Client: The target is a FecR domain-containing protein from Methylococcaceae: MGLKKKGSGSFRFPLCAWALFASLAADAAAMAQEAVARLKTVSGEVHVSRDNKIARVLAGAPLFSGDIVITEGDGSAGITFTDGSRVSMGPDSELRIDRYRFAPIQQDYAFDLYLRKGSAAFSTGKFGKLAPGAVQINTPQAAVGIRGTKFLIKVE

The starting design is an 83-residue minibinder: NDDDDLEEGEAIIRVEDPGGKSKLLIMPVPSQFIIKESEFSDEEEQEYNQKLLKILNSKTPSEIEVIKPSPKSVEIFRKGLAQ

Predicted structure:
Amino acid sequence: MGLKKKGSGSFRFPLCAWALFASLAADAAAMAQEAVARLKTVSGEVHVSRDNKIARVLAGAPLFSGDIVITEGDGSAGITFTDGSRVSMGPDSELRIDRYRFAPIQQDYAFDLYLRKGSAAFSTGKFGKLAPGAVQINTPQAAVGIRGTKFLIKVE
Amino acid sequence: NDDDDLEEGEAIIRVEDPGGKSKLLIMPVPSQFIIKESEFSDEEEQEYNQKLLKILNSKTPSEIEVIKPSPKSVEIFRKGLAQ
Repeated sequence: MGLKKKGSGSFRFPLCAWALFASLAADAAAMAQEAVARLKTVSGEVHVSRDNKIARVLAGAPLFSGDIVITEGDGSAGITFTDGSRVSMGPDSELRIDRYRFAPIQQDYAFDLYLRKGSAAFSTGKFGKLAPGAVQINTPQAAVGIRGTKFLIKVE
Repeated sequence: NDDDDLEEGEAIIRVEDPGGKSKLLIMPVPSQFIIKESEFSDEEEQEYNQKLLKILNSKTPSEIEVIKPSPKSVEIFRKGLAQ
């Protein structure tokens, strides 16, 4: 079998197909970046930690699952989630968005927050009517479920 | 029942950790003190919430007072409430 390797001619077609697959994978990753909330108001110094990188943020900034919102001693923030639920953060506070899914058609609900320190006011949006049992605000001391449309939490 | 009956006034919910050393304070807000977002700007609601949080942060659980919206704030939002 005296066949030589003829690799040069066969590379033209597969590259196009792989470029399409790579493009499709990038599109899927972009779809996974959908914001779950937005900083509607910011006063003083507020930061977001994402992927272990901390950056100062201003009103209008999008928020994603896994983000940690941090208010300094002069800081406060108002956060609105896609269902209309709102969280107002007091100073010296740290709030992590552990999980958020609001998909009523699929009945897929998750609303897990972690208030590590400081204080917050929580106002329910559509979650309060559609899936109040899926809302959980965790703290170092306990997990807090909602009762009613608005409540305040302070972690000392 | 459910969350429809929020006219009961105020409640302070205290959750102790196992040592009794740290506190978790939870203050449900009665419905007459809730201002609907659709009728207030984000800044107005944030100011109101920050006033509530200042009270919660400045007092011990035995001294926490329920913060009432100003009569003027309540009147401004009355049009937005389904009443």

Where do they meet?

Consultant: Mostly on the target's strands. The binder's third strand and flanking loops form backbone hydrogen bonds with target K150, L152, K154 and E156. Its first helix lies across target S88, S119 to A121 and L152, while binder E37 and E45 form salt bridges with target R86. All structures and binding effects here are computed predictions, not measurements. Each variant is built on and compared with the incumbent, the best design so far.

Client: What does M27→V do in the binder's third strand?

Consultant: Predicted binding is essentially unchanged, and the start remains the incumbent. Valine keeps the backbone hydrogen bond to target L152 but loses methionine's packing against it, and binder N57 stops leaning on target K154. The backbone pairing probably matters more here than the side chain.

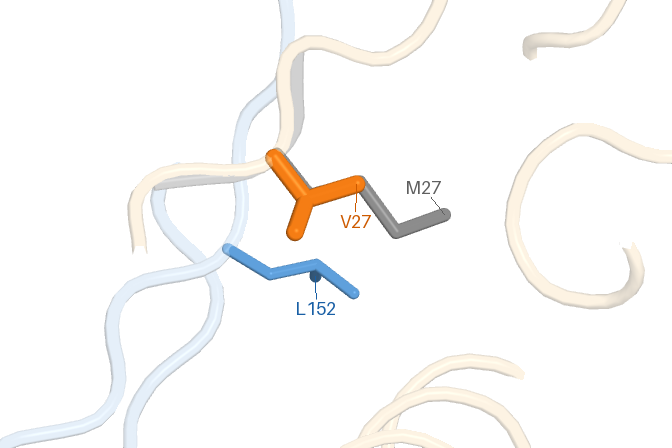
M27→V beside target L152, with the old side chain gray, the new one orange and target residues blue. The close-ups each come from a single predicted structure, whose polar contacts are dashed; the discussion ignores those that don't recur across predictions.

Client: And M27→Y with Q50→Y and N57→W in the first helix?

Consultant: The variant ties in silico and is set aside. In the incumbent, M27 rests on target L152, Q50 hydrogen-bonds to the backbone of target M89, and N57 to target S119. The variant cannot be placed reliably, so what the rings do instead is unknown.

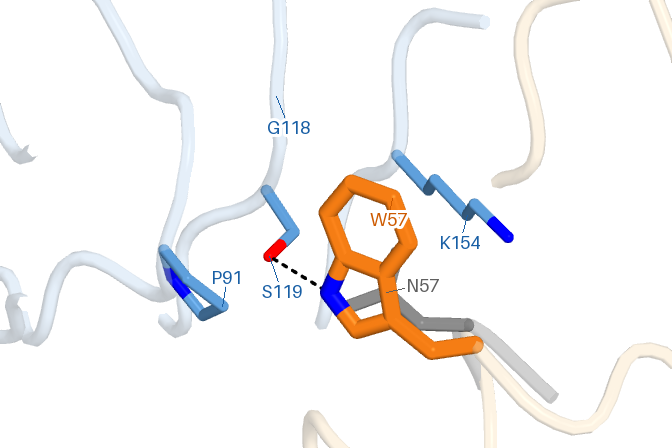
N57→W with target P91, G118, S119 and K154.

Client: What about shortening a binder loop residue with E37→D?

Consultant: The modelled interface fares about the same, so E37 stays. Aspartate gives up glutamate's packing against target R86 but preserves the salt bridge, suggesting that either acid has enough reach.

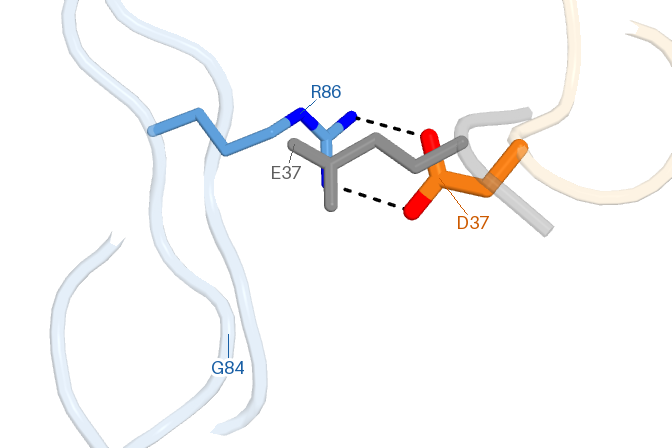
E37→D with target G84 and R86.

Client: How about L24→P and L25→G in the third strand, with L56→R in the first helix?

Consultant: They are predicted to impair binding and are dropped. Binder L24 lies against target T139 and Q141, L25 pairs with target K154, and L56 covers target L152 to K154. The new pose is uncertain, but proline and glycine generally destabilize strands, and arginine brings positive charge near a target lysine. Any of these could contribute.

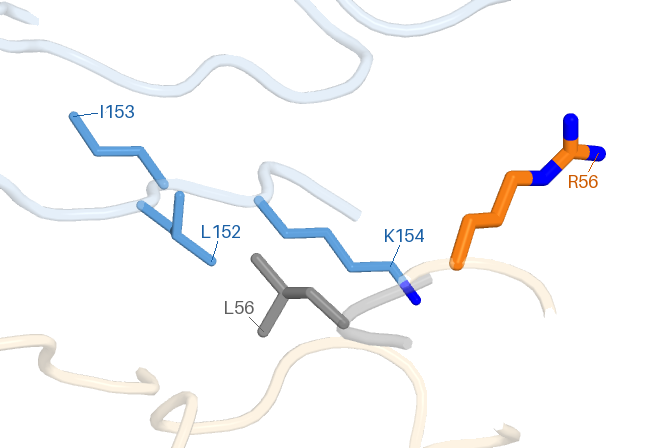
L56→R overlaid on the incumbent's pose, with target L152, I153 and K154.

Client: Suppose I26→L in that strand comes with E45→R and L56→M in the helix?

Consultant: That is a predicted loss, and the incumbent stands. Binder I26 normally touches target V144, E45 pairs with target R86, and L56 sits by target L152. Arginine facing arginine may be repulsive, but without a dependable structure or separate variants, no single change takes the blame.

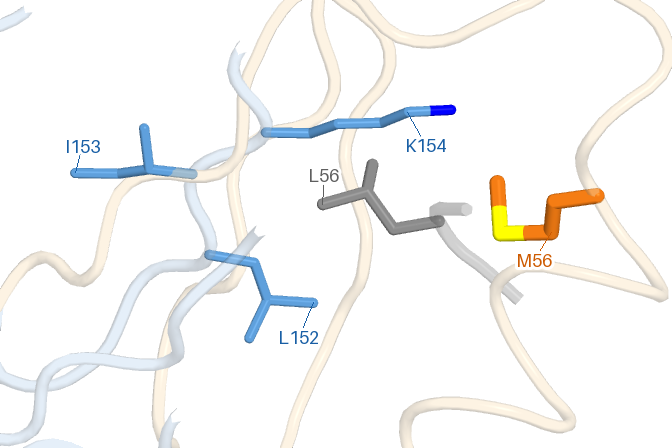
L56→M superimposed on the incumbent's pose, beside target L152, I153 and K154.

Client: What happens with Q46→N in the same helix?

Consultant: No real difference is expected, and Q46 is retained. Glutamine hydrogen-bonds to target S88 and the A77 backbone. The shorter amide keeps the S88 bond, trades the other for one to target T41, and touches target G78. This polar patch seems to accept either arrangement.

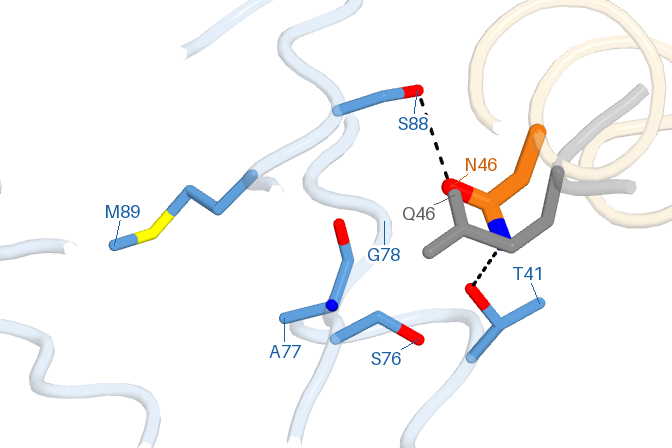
Q46→N among target T41, A77, G78 and S88.

Client: And L6→D in the first strand, together with I26→K and N57→D?

Consultant: The variant underperforms in silico and is discarded. Binder L6 only grazes target G148, whereas I26 meets target V144 and N57 bonds to target S119. Putting a charged lysine against valine could be costly, though the changes are not separated and their contacts are unresolved.

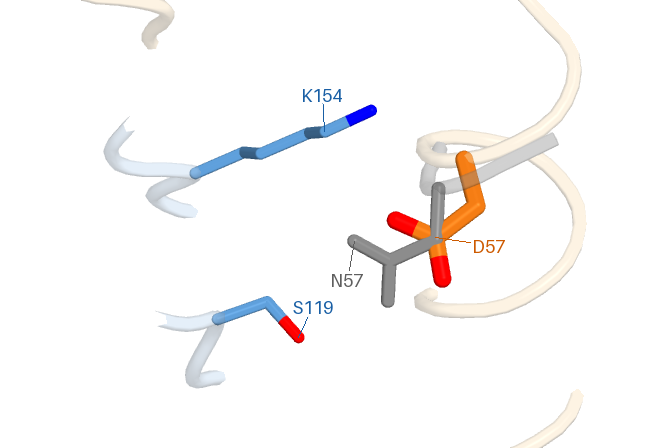
N57→D with target S119 and K154.

Client: What of L24→H and L25→V in the third strand, plus N49→D in the helix?

Consultant: Predicted binding holds level, and none is adopted. The binder's leucines contact target T139, Q141 and K154, and its N49 hydrogen-bonds to target S88 and K150. Valine suits strands and aspartate is about asparagine's size, which may explain the tolerance, but no trustworthy pose confirms it.

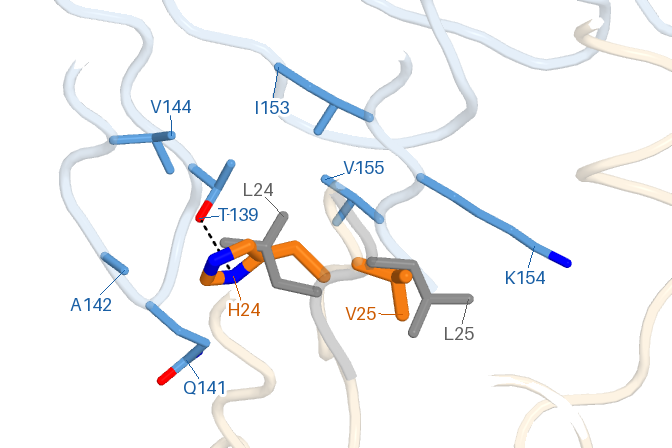
L24→H and L25→V near target T139, Q141, V144 and K154.

Client: How do the hydrophobic swaps L24→F, V29→L and L52→F fare?

Consultant: They are expected to hurt, so the start is still the incumbent. Binder V29, in a loop, and L52, in the helix, both nestle against target K150 and L152, while L24 meets target T139 and Q141. Every replacement is larger, so crowding is plausible, although the variant's geometry is unclear.

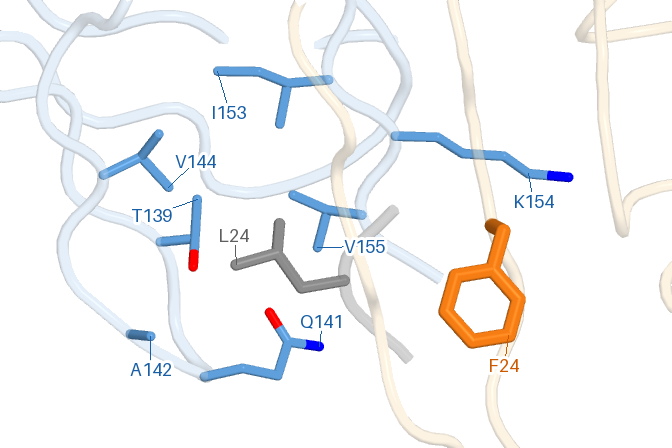
L24→F laid onto the incumbent's pose, near target T139, Q141, V144 and I153.

Client: What about L6→E in the first strand, I13→V in the second and E16→V in the following loop?

Consultant: That brings a large predicted gain, and all three enter the new incumbent. Binder E16 has no stable target contact, but V16 packs against target Q141 and A142 and forms a backbone hydrogen bond with Q141. Binder V13 just brushes target A142 and A143, and E6 makes no lasting contact.

Nearby, binder E10 and I12 gain backbone bonds to target R147 and G145 respectively, while binder S22 loses its bond to target Q141. The second strand appears to zip onto the target's edge. Valine's preference for extended backbones could encourage that, but the credit belongs to the set.

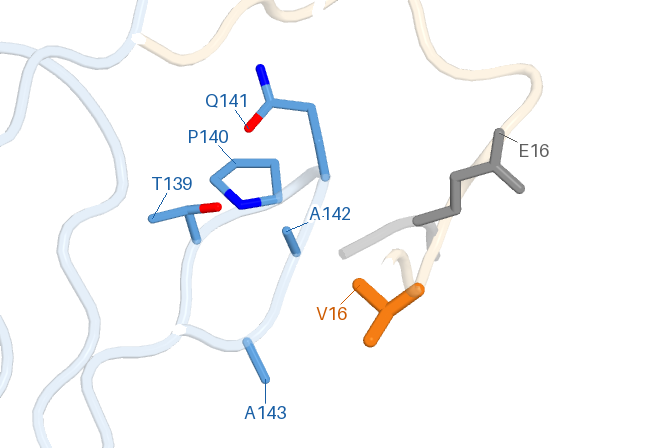
E16→V with target Q141, A142 and A143, the old binder overlaid on the new pose.

Client: And E7→I in the first strand?

Consultant: The modelled interface deteriorates sharply, so E7 stays. Glutamate only skims target R147, and isoleucine finds no steady partner. Yet the backbone bonds from binder E10 and I12 disappear, despite some contacts gained elsewhere. E7 may help position the neighbouring strand, perhaps through attraction to that arginine.

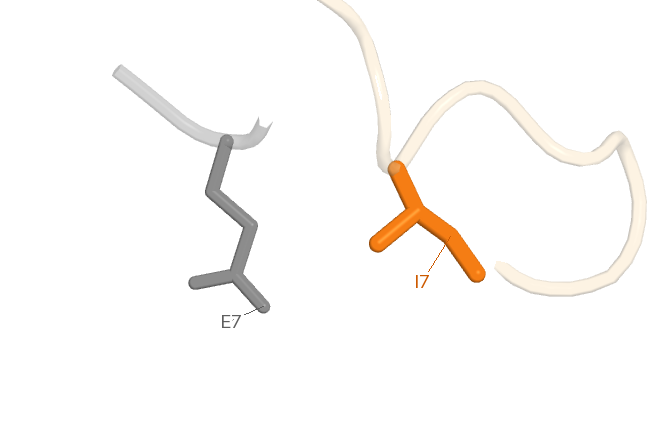
E7→I, with the old binder laid onto the new pose and no target residue near enough to draw.

Client: What does D17→Y do in the loop after the second strand?

Consultant: It is predicted to impair binding severely and is rejected. Binder D17 pairs through its backbone with target Q141, and the tyrosine variant has no reliable placement. Aspartate often stabilizes turns, so a bulky ring might disturb the loop shape that presents this bond.

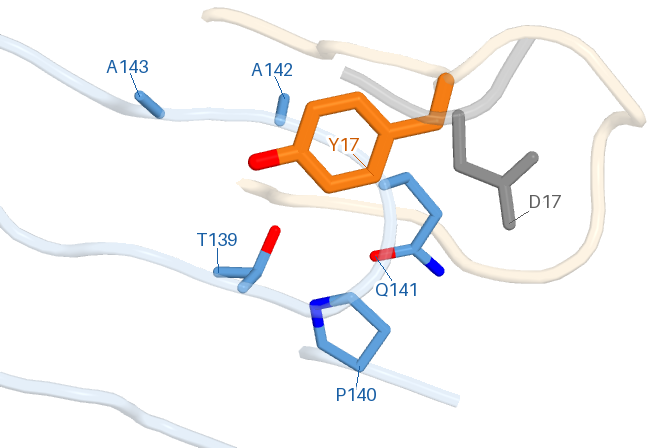
D17→Y overlaid on the incumbent's pose, near target T139 through A143.

Client: How about A11→V within the second strand?

Consultant: It outperforms the incumbent in silico and is carried forward. Alanine scarcely reaches target V144 and G145, whereas valine packs against target V144 and F151. A branched, strand-favoring side chain probably fills hydrophobic space that a methyl group leaves open.

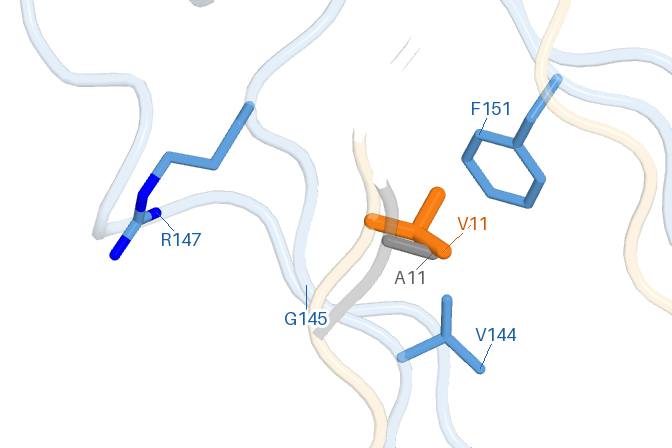
A11→V with target V144, G145, R147 and F151.

Client: And G20→S, in the loop before the third strand?

Consultant: The predicted effect is neutral, so glycine remains. Serine adds a contact with target Q141 where glycine has nothing persistent, while binder E37 stops packing against target K150. An extra touch at the rim need not bring a benefit.

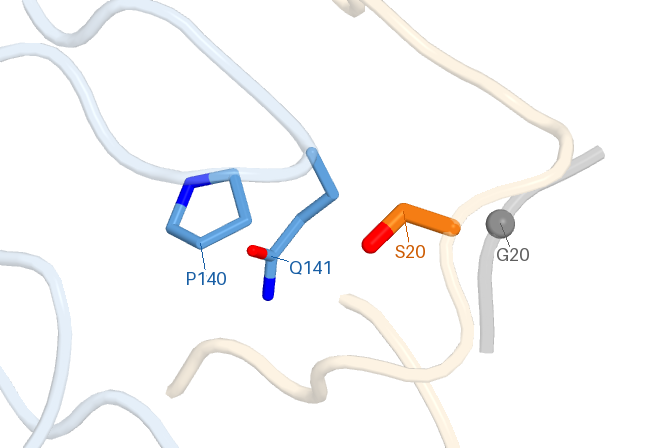
G20→S beside target P140 and Q141.

Client: What happens with E45→I in the first helix?

Consultant: It is predicted to improve binding greatly, and the variant becomes the incumbent. Isoleucine forfeits the salt bridge to target R86 but still lies against that residue. Binder V29 and L52 gain packing on target L152, and E43 on target T41, while binder Q46 loses hydrogen bonds to target T41 and S76.

Arginine has a hydrocarbon stem, and covering it with a nonpolar group may cost less than stripping water from glutamate. Binder E37 also remains available to balance the charge.

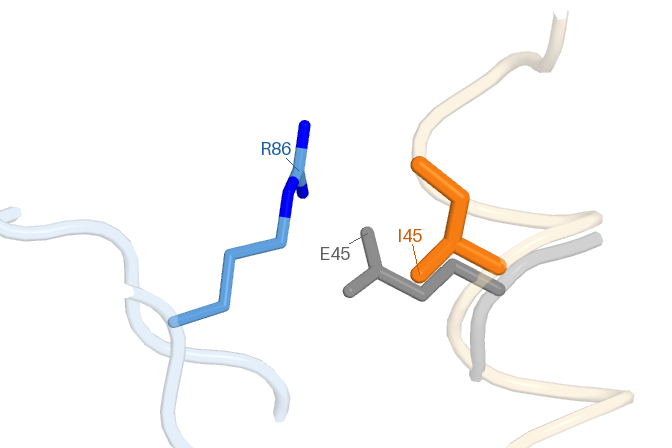
E45→I beside target R86.

Client: What about V16→L, back in the loop after the second strand?

Consultant: It comes out even in silico, and V16 is kept. Leucine preserves the backbone bond to target Q141 and the packing on target Q141 and A142, and also reaches target A143. Either aliphatic side chain seems sufficient.

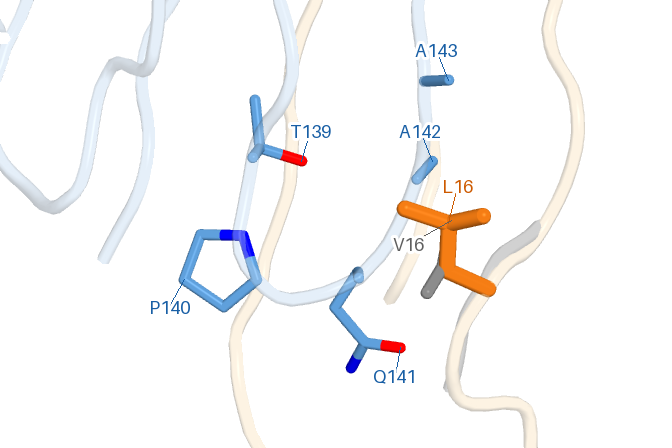
V16→L with target Q141, A142 and A143.

Client: And N49→Y in the first helix?

Consultant: That is expected to hurt and is not taken up. Tyrosine still contacts target S88 and A121 but lacks asparagine's hydrogen bonds to target S88 and K150. Binder E10, M27 and I34 lose contacts too. Since the variant containing N49→D holds level, a compact polar residue seems to fit here better than a ring.

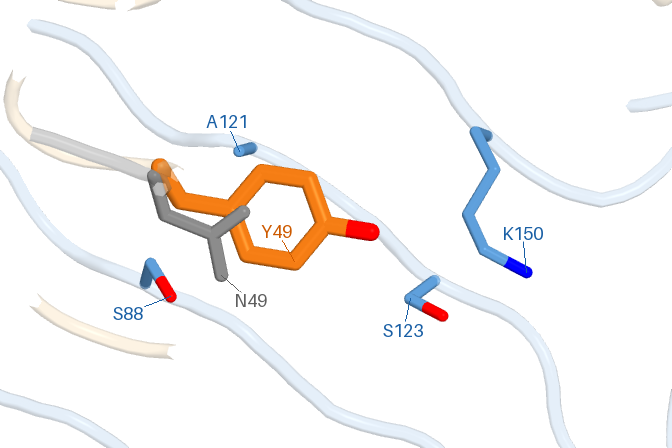
N49→Y among target S88, A121, S123 and K150.

Client: How does R14→N fare in the second strand?

Consultant: Modelled binding barely moves, so R14 stays. Both residues make the same backbone hydrogen bond with target A143, which likely explains why the side chain matters little. Binder E10 loses its bond to target G148 without evident cost.

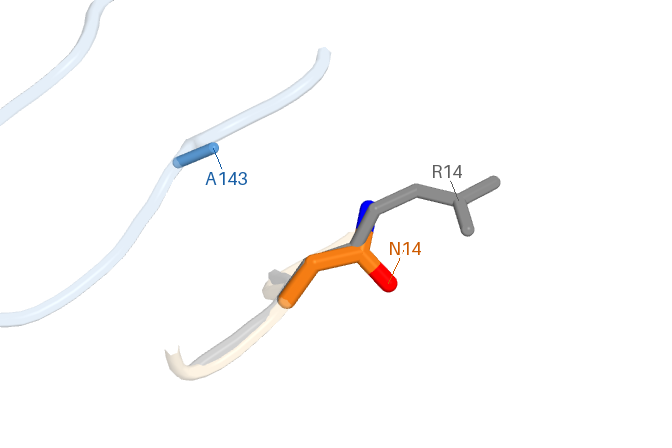
R14→N beside target A143.

Client: What about L53→S in the first helix?

Consultant: It gives a large predicted loss, and leucine is retained. Binder L53 covers target S119, A120 and A121, whose small side chains leave room for a larger hydrophobic partner. Serine probably leaves that surface uncovered and also favors helices less, though the variant's pose is too uncertain to confirm the cause.

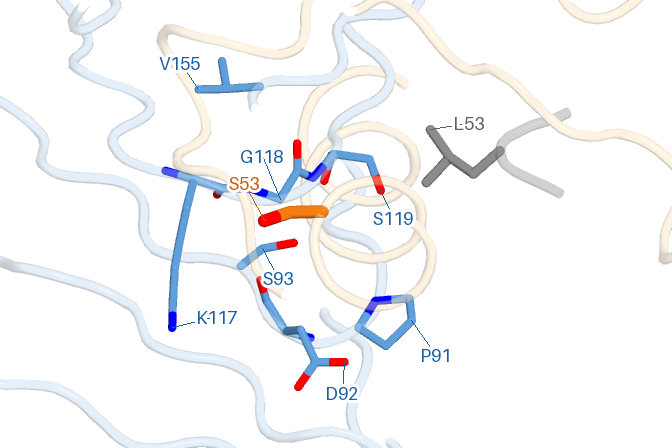
L53→S laid onto the incumbent's pose, near target P91, G118, S119 and V155.

Client: Which design comes out best overall?

Consultant: The one carrying L6→E, A11→V, I13→V, E16→V and E45→I. It far outperforms the start in silico, and its interface is modelled with confidence. Its sequence is: NDDDDEEEGEVIVRVVDPGGKSKLLIMPVPSQFIIKESEFSDEEIQEYNQKLLKILNSKTPSEIEVIKPSPKSVEIFRKGLAQ

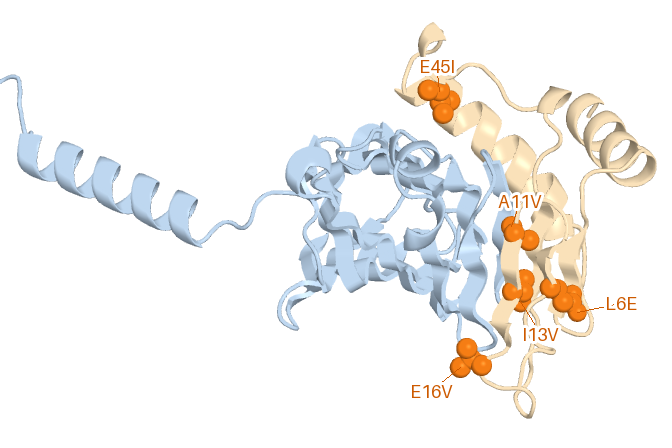
The whole final complex, with the target pale blue, the binder pale orange and side chains that differ from the start as orange spheres.

Client: So what does this target want from a binder?

Consultant: The predictions favor backbone pairing along two stretches: binder residues 10 to 17 with target Q141 to G148, and binder residues 23 to 29 with target K150 to E156. Aliphatic side chains accompany that pairing, with binder V11 and I26 on target V144, valine or leucine at binder position 16 by target Q141 and A142, and binder V29 on target K150 to L152. Binder positions 14 and 27 tolerate the replacements seen to keep their backbone bonds.

On the binder's first helix, the favored pattern is isoleucine at 45 against target R86, an amide at 46, a compact hydrogen-bonding residue at 49 and leucine at 53, with L52 and L56 covering target L152. Either acid at binder loop position 37 can pair with target R86.

The predictions argue most clearly against serine at binder position 53, tyrosine at 17 or 49, and isoleucine at 7, even though the original glutamate there hardly meets the target. Less certainly, because those changes come in groups, they discourage strand breakers at 24 and 25, positive charge at 26, 45 or 56, and enlarging 24, 29 and 52 together.